Exploring substitutions in a nanobody designed against dTDP-4-dehydrorhamnose reductase

The target is dTDP-4-dehydrorhamnose reductase from Lactobacillaceae: MTNYYIVRTSWVFGEYGHNFVYTMRRLAETYPTLTVVCDQIGRPTWTRTLAEFLNHMMGTKPKTGVYHLSNDGSCSWYEFATEILKDFDVEVKPVTSEEYPQKAYRPKHSVMDLGKAKATGFLIPTWQEALATFTTTVR

The starting nanobody, numbered sequentially rather than by an antibody scheme, is: QLQLVESGGGLVQAGGSLRLSCTASGSTFGMGWFRQGPGKEREFVAVIFSIDGSAYYVDSVKGRFTISRDNAKNTLYLQMNSLKSEDTAVYYCAAFDSADELRFYWGKGTRVTVSS

Predicted starting complex, target first:
Amino acid sequence: MTNYYIVRTSWVFGEYGHNFVYTMRRLAETYPTLTVVCDQIGRPTWTRTLAEFLNHMMGTKPKTGVYHLSNDGSCSWYEFATEILKDFDVEVKPVTSEEYPQKAYRPKHSVMDLGKAKATGFLIPTWQEALATFTTTVR
Amino acid sequence: QLQLVESGGGLVQAGGSLRLSCTASGSTFGMGWFRQGPGKEREFVAVIFSIDGSAYYVDSVKGRFTISRDNAKNTLYLQMNSLKSEDTAVYYCAAFDSADELRFYWGKGTRVTVSS
């Protein structure tokens, strides 16, 4: 019997430091066109959603063990970039990972199952909702 | 295993300030403070993530408490200002050891008593 919680995440982004969101915004200021891989699917995770889940865990004290947590829904990096830059004057073009052979081998689908986290009663915002709130917060 | 050592608790008058410290024995993905008041459940206070320095607080301490970290010392701080009797609790340091698989580690706690 474990007395620990383990929380696994993916594609983490937040208000400070370097992450995909800020990388896309920075490149959009320099280049009129960005190419982004469209065949790698995952789930973005905002650090606030993680903090809210940690708070929820303390209040409800669910079974110890391993939880997967991200924002709900899934997207490719291309879809994520498109939403990040929707109000920017930039063209976002999809490419496949085969057209981008450097760092070639990555799993094309690594979407975590959020069912255990949802079963605790935690209401998981979608990645689109999280990104929208994040964008308003960091302006 | 990751070791956490808290310090800085004590007795303080309402309106006063304290700074709590927690030193971790190794690298962490994030660190935070939790507290348990007399006759109450343990509750979240604040967390800071090492990847970007993002910090989040429970509403009752926003504007009064500041969480921060000295990465060179692996040391977490909680600056607690404008203390209220409701802040009386044992404060626990917590840590998460990696980005892909967060395991919670707990300190032994440090007592804060706020007198009126």

Every structure here is predicted, and every verdict on binding is computed from those structures rather than measured.

What does F96L do in the binder's third hypervariable loop, CDR3? The starting design serves as the parent, and it has no reliable placement on the target, so no contacts can be assigned to Phe96.

Prediction: The substitution is predicted to be tolerated, with no real gain, and the parent stays. Leu96 only grazes target Leu54, which may be too little contact to matter.

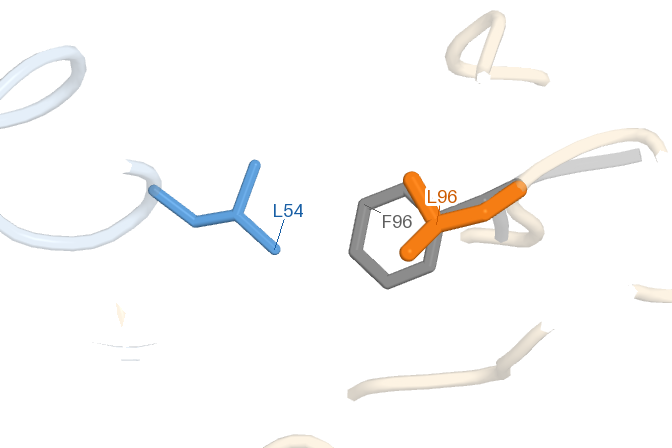
F96L is shown near target Leu54, with the old side chain gray, the new one orange and the target blue. Dashes in these pictures mark polar contacts in a single prediction; the text counts only contacts that most of the models share.

What happens when F49R and D52L are made together in CDR2? One replaces an aromatic ring with a positive charge, and the other replaces an acid with a hydrocarbon. Neither old residue has a known partner.

Prediction: This variant is predicted to bind worse and is dropped. Its position on the target remains uncertain, and neither substitution can be singled out.

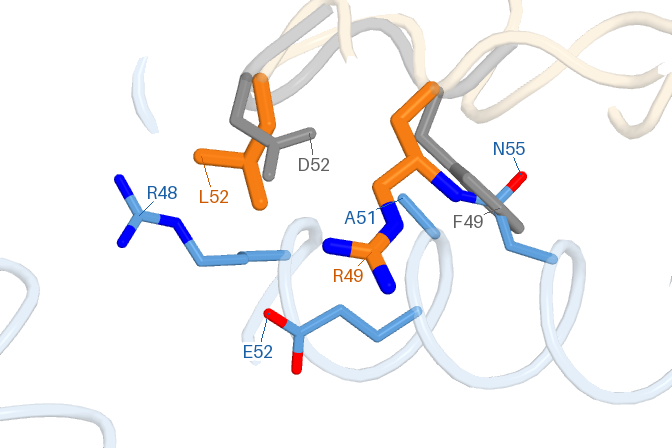
F49R and D52L appear with target Arg48, Ala51, Glu52 and Asn55, the old binder overlaid on the new pose.

How does the binder respond to F104Y? This adds a hydroxyl to a ring late in CDR3 whose contacts are so far undefined.

Prediction: The substitution is predicted to be harmful, so Phe104 stays. No dependable binding arrangement emerges to explain why.

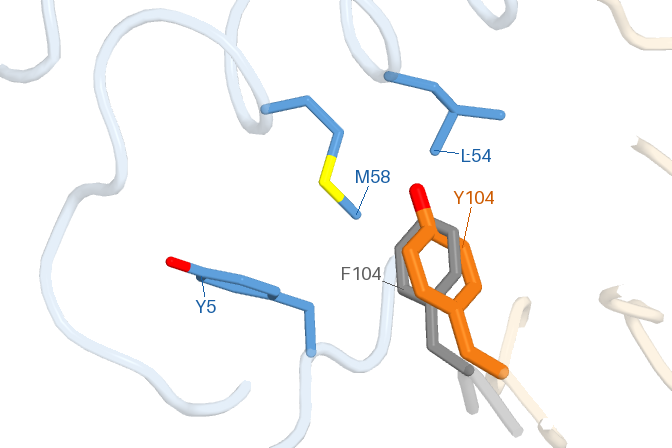
F104Y is shown with target Tyr5, Leu54 and Met58.

What comes of pairing D52W with R103L? Two charged binder residues, in CDR2 and CDR3, become hydrophobic. Neither has established contacts in the parent.

Prediction: The pair is predicted to weaken binding and is not kept. The variant cannot be placed reliably, so the cause is unclear.

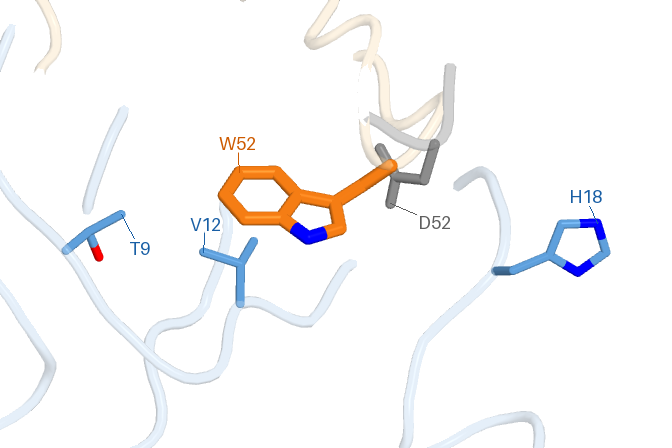
D52W appears with target Thr9, Val12 and His18, the old binder overlaid on the new pose.

Does I51M make a difference? Binder Ile51, a branched CDR2 residue with no assigned partner, becomes a more flexible but still nonpolar methionine.

Prediction: The change is predicted to be harmless but no help, and the parent is retained. How the binder sits is still unresolved.

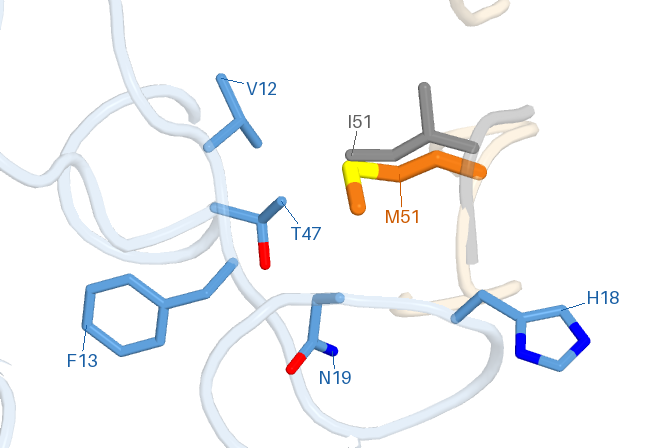
I51M is shown with target Val12, Phe13, His18, Asn19 and Thr47.

What about I51D at the same position? Here the isoleucine, its contacts still unknown, gives way to a short acid.

Prediction: The variant is a poorer predicted binder and is set aside. Comparison with methionine suggests that negative charge is less welcome here than a nonpolar chain, though there are no trustworthy contacts to confirm this.

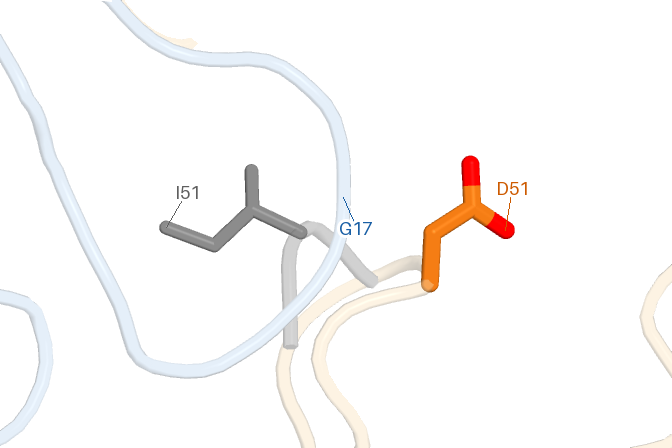
I51D appears with target Gly17, the old binder overlaid on the new pose.

What is the effect of Y56E at the far edge of CDR2? Binder Tyr56, without defined contacts in this parent, trades its broad ring for a carboxylate.

Prediction: The substitution is predicted to be damaging, and Tyr56 remains. With the complex still uncertain, either the lost ring or the added charge could be responsible.

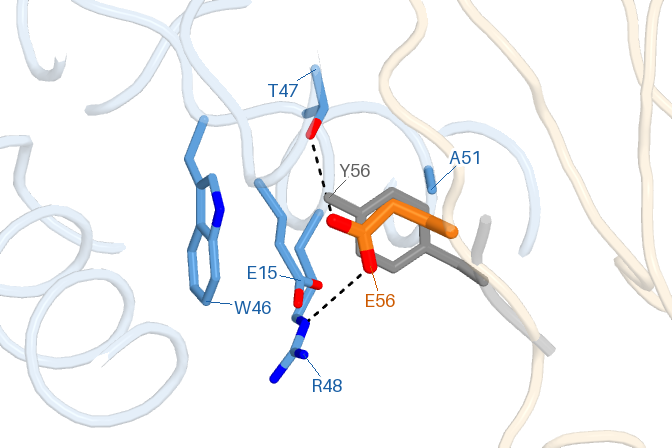
Y56E is shown with target Glu15, Trp46, Thr47, Arg48 and Ala51.

How does L102D fare in CDR3? Binder Leu102, whose partners cannot yet be assigned, becomes shorter and negatively charged.

Prediction: This variant is predicted to bind worse and is discarded. It has no settled placement. Taking an acid out of water would be costly if the site is buried, but that is an inference.

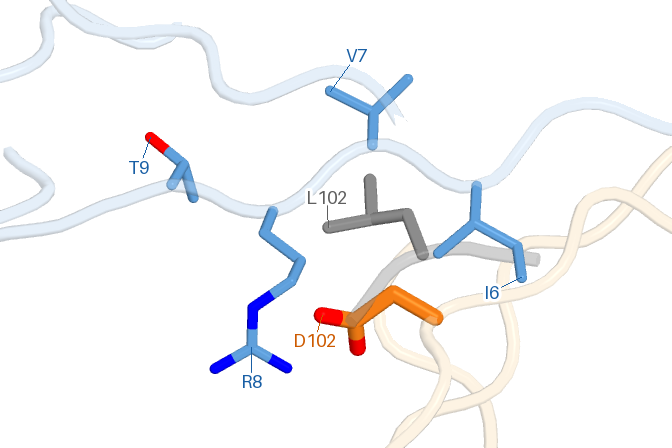
L102D is shown with target Ile6, Val7, Arg8 and Thr9.

What follows from A99S? It adds a hydroxyl to a small CDR3 side chain that has no known target contact.

Prediction: The substitution is predicted to strengthen binding, and this variant becomes the parent. The binder now takes up a definite position, with the backbone of Ser99 hydrogen bonding to target Thr9. Since that bond does not use the hydroxyl, serine may act indirectly by favoring a suitable loop shape.

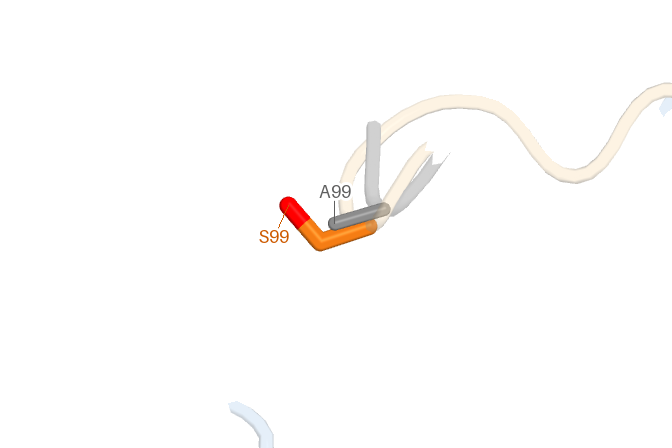
A99S is shown with no target residue close enough to be drawn.

What does F96L do now that Ser99 is present? In this parent, binder Phe96 rests against Leu54 on a target helix.

Prediction: This time the substitution is predicted to be harmful, and Phe96 is kept. The binder loses its reliable placement, perhaps because leucine cannot fill the space the ring covers. A change that seems neutral in a poorly defined complex can matter once there is an interface to disturb.

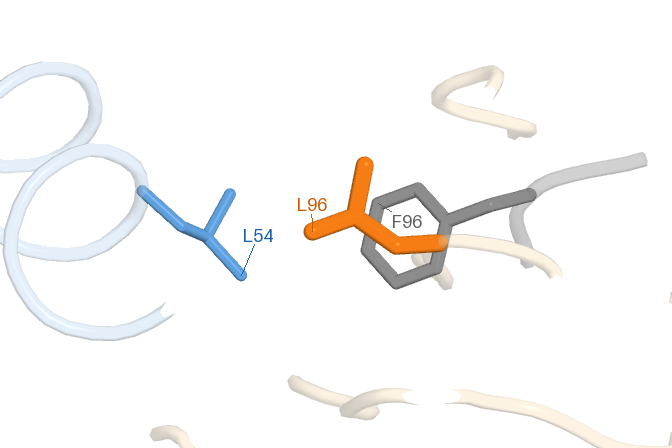
F96L is shown beside target Leu54.

What about the same exchange in CDR1, F29L? Binder Phe29 makes only glancing contact with target Val12 and Leu50.

Prediction: The variant is predicted to bind far worse and is rejected. It no longer docks convincingly. Such light contacts hardly explain so large a loss, so the ring may also support the binder's own loops.

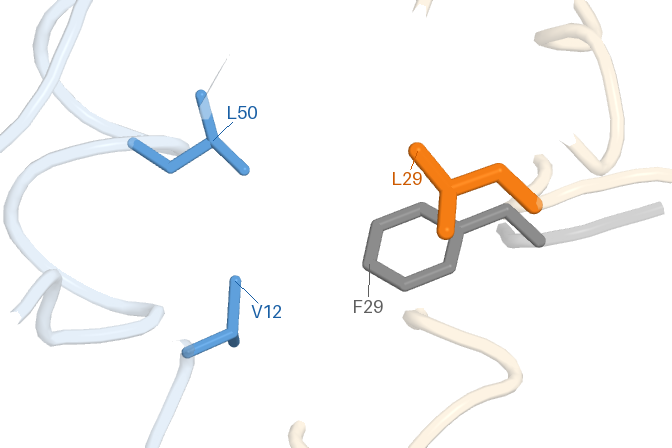
F29L is shown with target Val12 and Leu50.

How do D52E and F104P act together? Binder Asp52 lies against target Gly14 and Tyr16 and hydrogen bonds to the backbone of target Glu15. Binder Phe104 leans on Tyr5 in a target strand, and their backbones share a hydrogen bond.

Prediction: This variant is a far better predicted binder, and both substitutions pass into the new parent. Glu52 still meets target Gly14 and Tyr16, forms a backbone hydrogen bond with Tyr16, and both touches and hydrogen bonds to target Thr47. Pro104, which has no amide hydrogen to donate, loses the backbone bond and only brushes target Tyr5. Elsewhere, binder Phe44 gains contact with target Met58 and binder Leu102 with target Leu54, while Ser99 loses its bond to target Thr9. Glutamate's longer reach and proline's stiffness may both help, but this variant cannot separate them.

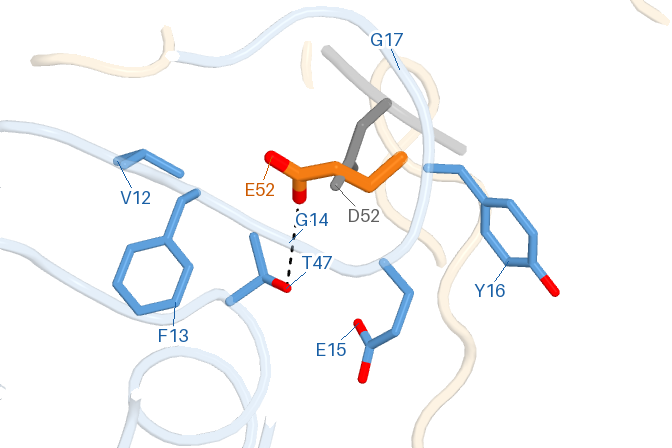
D52E is shown with target Val12 through Gly17 and Thr47.

What does the isomer swap L102I do? Binder Leu102 pairs its backbone with target Val7 and nestles its side chain among target Val7, Leu50 and Leu54.

Prediction: The substitution is predicted to be severely damaging, so leucine stays. Ile102 keeps the backbone bond and the contacts with target Val7 and Leu50 but misses Leu54. That loss alone may not explain the result. Isoleucine branches closer to the backbone and may fit awkwardly between the target's strand and helix. Together with L102D, this suggests a need for both nonpolar character and leucine's shape.

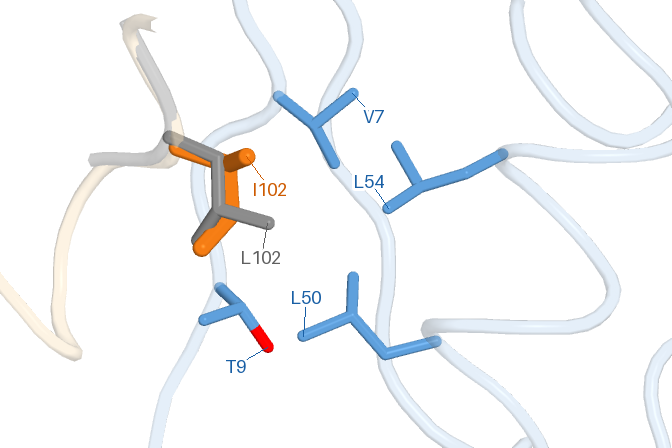
L102I is shown with target Val7, Thr9, Leu50 and Leu54.

What happens with I51R, which puts a long, positive side chain into CDR2? In the parent, Ile51 makes a backbone-to-backbone hydrogen bond with target Gly17.

Prediction: The substitution is predicted to be advantageous and is carried forward into the parent. Arg51 has no persistent target partner, but binder Ser50 now settles against target Tyr16, while binder Leu102 loses contact with target Leu54. These contacts do not clearly explain the gain. Arginine may shift the loop or suit the charge near target Glu15, which would fit the neutral methionine and unfavorable aspartate, although those were tried in another parent.

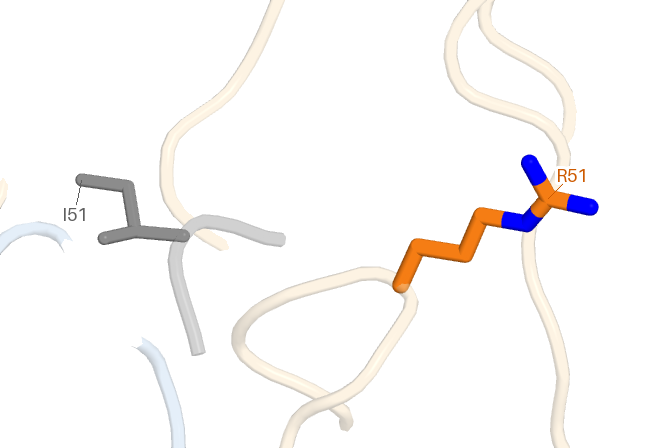
I51R appears with the old binder overlaid on the new pose and no target residue close enough to be drawn.

What is the result of combining E52Y with R103I? In this parent, binder Glu52 only skims target Glu15 and Tyr16. Binder Arg103 lies against target Ile6, close to the like charge of target Arg8.

Prediction: The pair is predicted to weaken binding and is not adopted. Tyr52 contacts target Val12, Phe13, Gly14 and Thr47 and pairs its backbone with target Tyr16. Ile103 still touches target Ile6, without the repulsion. However, binder Ser50 leaves target Tyr16, binder Ser99 leaves target Val12, and binder Asp100 loses its backbone bond to target Thr9. Local gains seem to come at the expense of the wider fit, though neither substitution can be blamed alone.

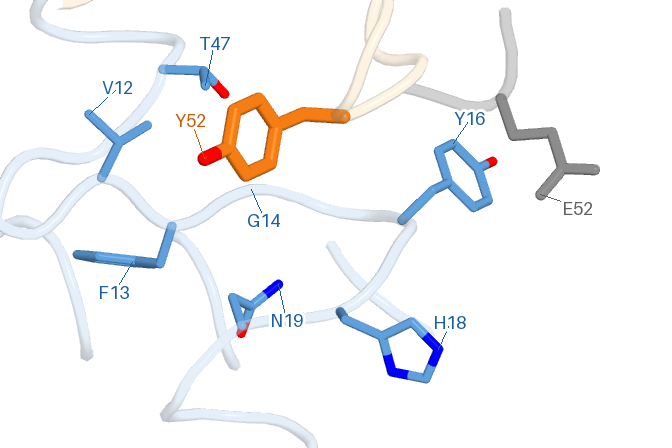
E52Y appears with target Val12, Phe13, Gly14, Tyr16 and Thr47, the old binder overlaid on the new pose.

How do Y56L and P104Q fare together? Binder Tyr56 covers Thr47, Arg48 and Ala51 on the target helix and hydrogen bonds to the backbone of Arg48. Binder Pro104 has only slight contact with target Tyr5.

Prediction: The variant is a far poorer predicted binder, and the parent stands. No dependable complex remains. Losing tyrosine's ring and hydroxyl is a plausible cause, but glutamine could also loosen CDR3.

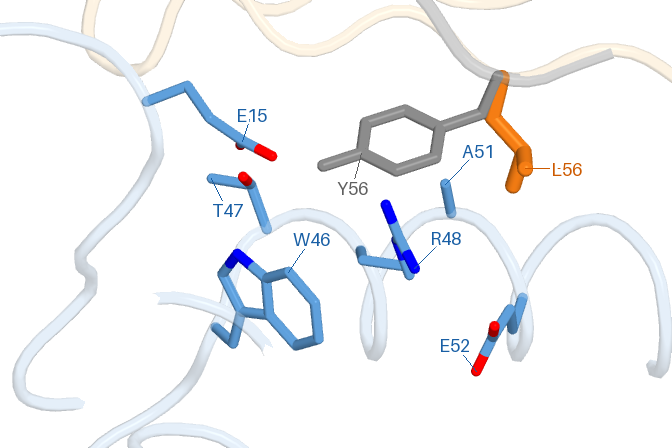
Y56L appears with target Glu15, Trp46, Thr47, Arg48, Ala51 and Glu52, the variant overlaid on the earlier design's pose.

What does Y56N do by itself? A small polar amide replaces the tyrosine that spans target Thr47, Arg48 and Ala51 and bonds to the Arg48 backbone.

Prediction: This variant is predicted to bind far worse, so Tyr56 is retained. The binder's placement again becomes uncertain. Asparagine can form hydrogen bonds but probably lacks the necessary reach and flat surface. The glutamate and leucine variants are also consistent with a need for a ring tipped with a hydroxyl.

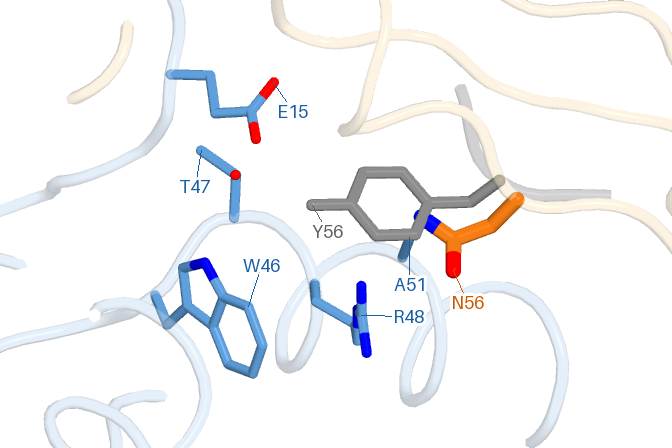
Y56N is shown with target Glu15, Trp46, Thr47, Arg48 and Ala51.

What happens when E52D restores the original aspartate? Binder Glu52, lightly touching target Glu15 and Tyr16, keeps its charge but becomes one carbon shorter.

Prediction: The reversal is predicted to weaken binding greatly, and Glu52 stays. Asp52 sits against target Gly14 and Tyr16, with its charge near that of target Glu15. Binder Glu41 gains a salt bridge to target Lys61, but binder Phe44, Ser50 and Ser99 lose their respective contacts with target Leu54, Tyr16 and Val12. The shorter acid may be unable to steer its charge away from Glu15, shifting the whole binder. This isolates a preference for glutamate in this parent, while the contribution of Pro104 remains unknown.

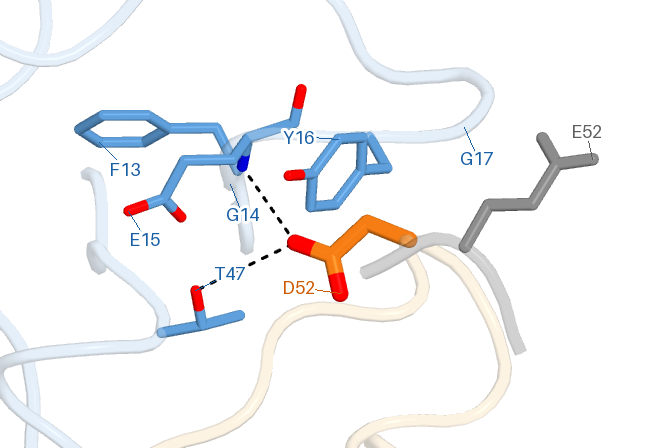
E52D appears with target Phe13 through Gly17 and Thr47, the old binder overlaid on the new pose.

The best design carries I51R, D52E, A99S and F104P, and is predicted to bind far better than the start: QLQLVESGGGLVQAGGSLRLSCTASGSTFGMGWFRQGPGKEREFVAVIFSREGSAYYVDSVKGRFTISRDNAKNTLYLQMNSLKSEDTAVYYCAAFDSSDELRPYWGKGTRVTVSS

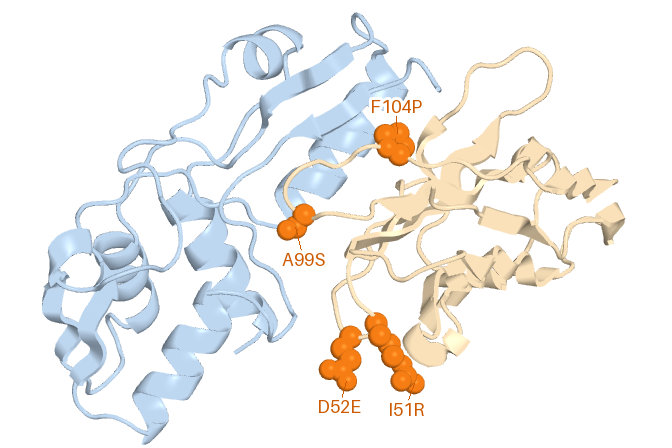
The whole final complex is shown with the target pale blue, the binder pale orange and the side chains that differ from the start as orange spheres.

The final interface is modelled with moderate confidence. Along the target helix from Thr47 to Met58, the predictions favor aromatic and nonpolar side chains, notably binder Tyr56 with its hydrogen bond and binder Phe96 against target Leu54. Binder Phe34, Phe44, Val47 and Phe49 also cover this helix, though none is tested alone. Nearby, phenylalanine is favored at binder position 29, against target Val12.

Along the target strand, the predictions favor a CDR3 that pairs backbones, binder Asp100 with target Thr9 and binder Leu102 with target Val7, while binder Glu101 forms a salt bridge with target Arg8. Leucine is preferred at 102 and serine at 99. Beside the target loop containing Glu15 and Tyr16, they favor glutamate at binder position 52 and arginine at 51, both apparently acting largely indirectly.

The predictions argue against shrinking the rings at binder positions 29, 56 and 96, placing aspartate at 51, 52 or 102, or using isoleucine at 102. They also caution against gaining contacts at one spot when several others are lost across the interface.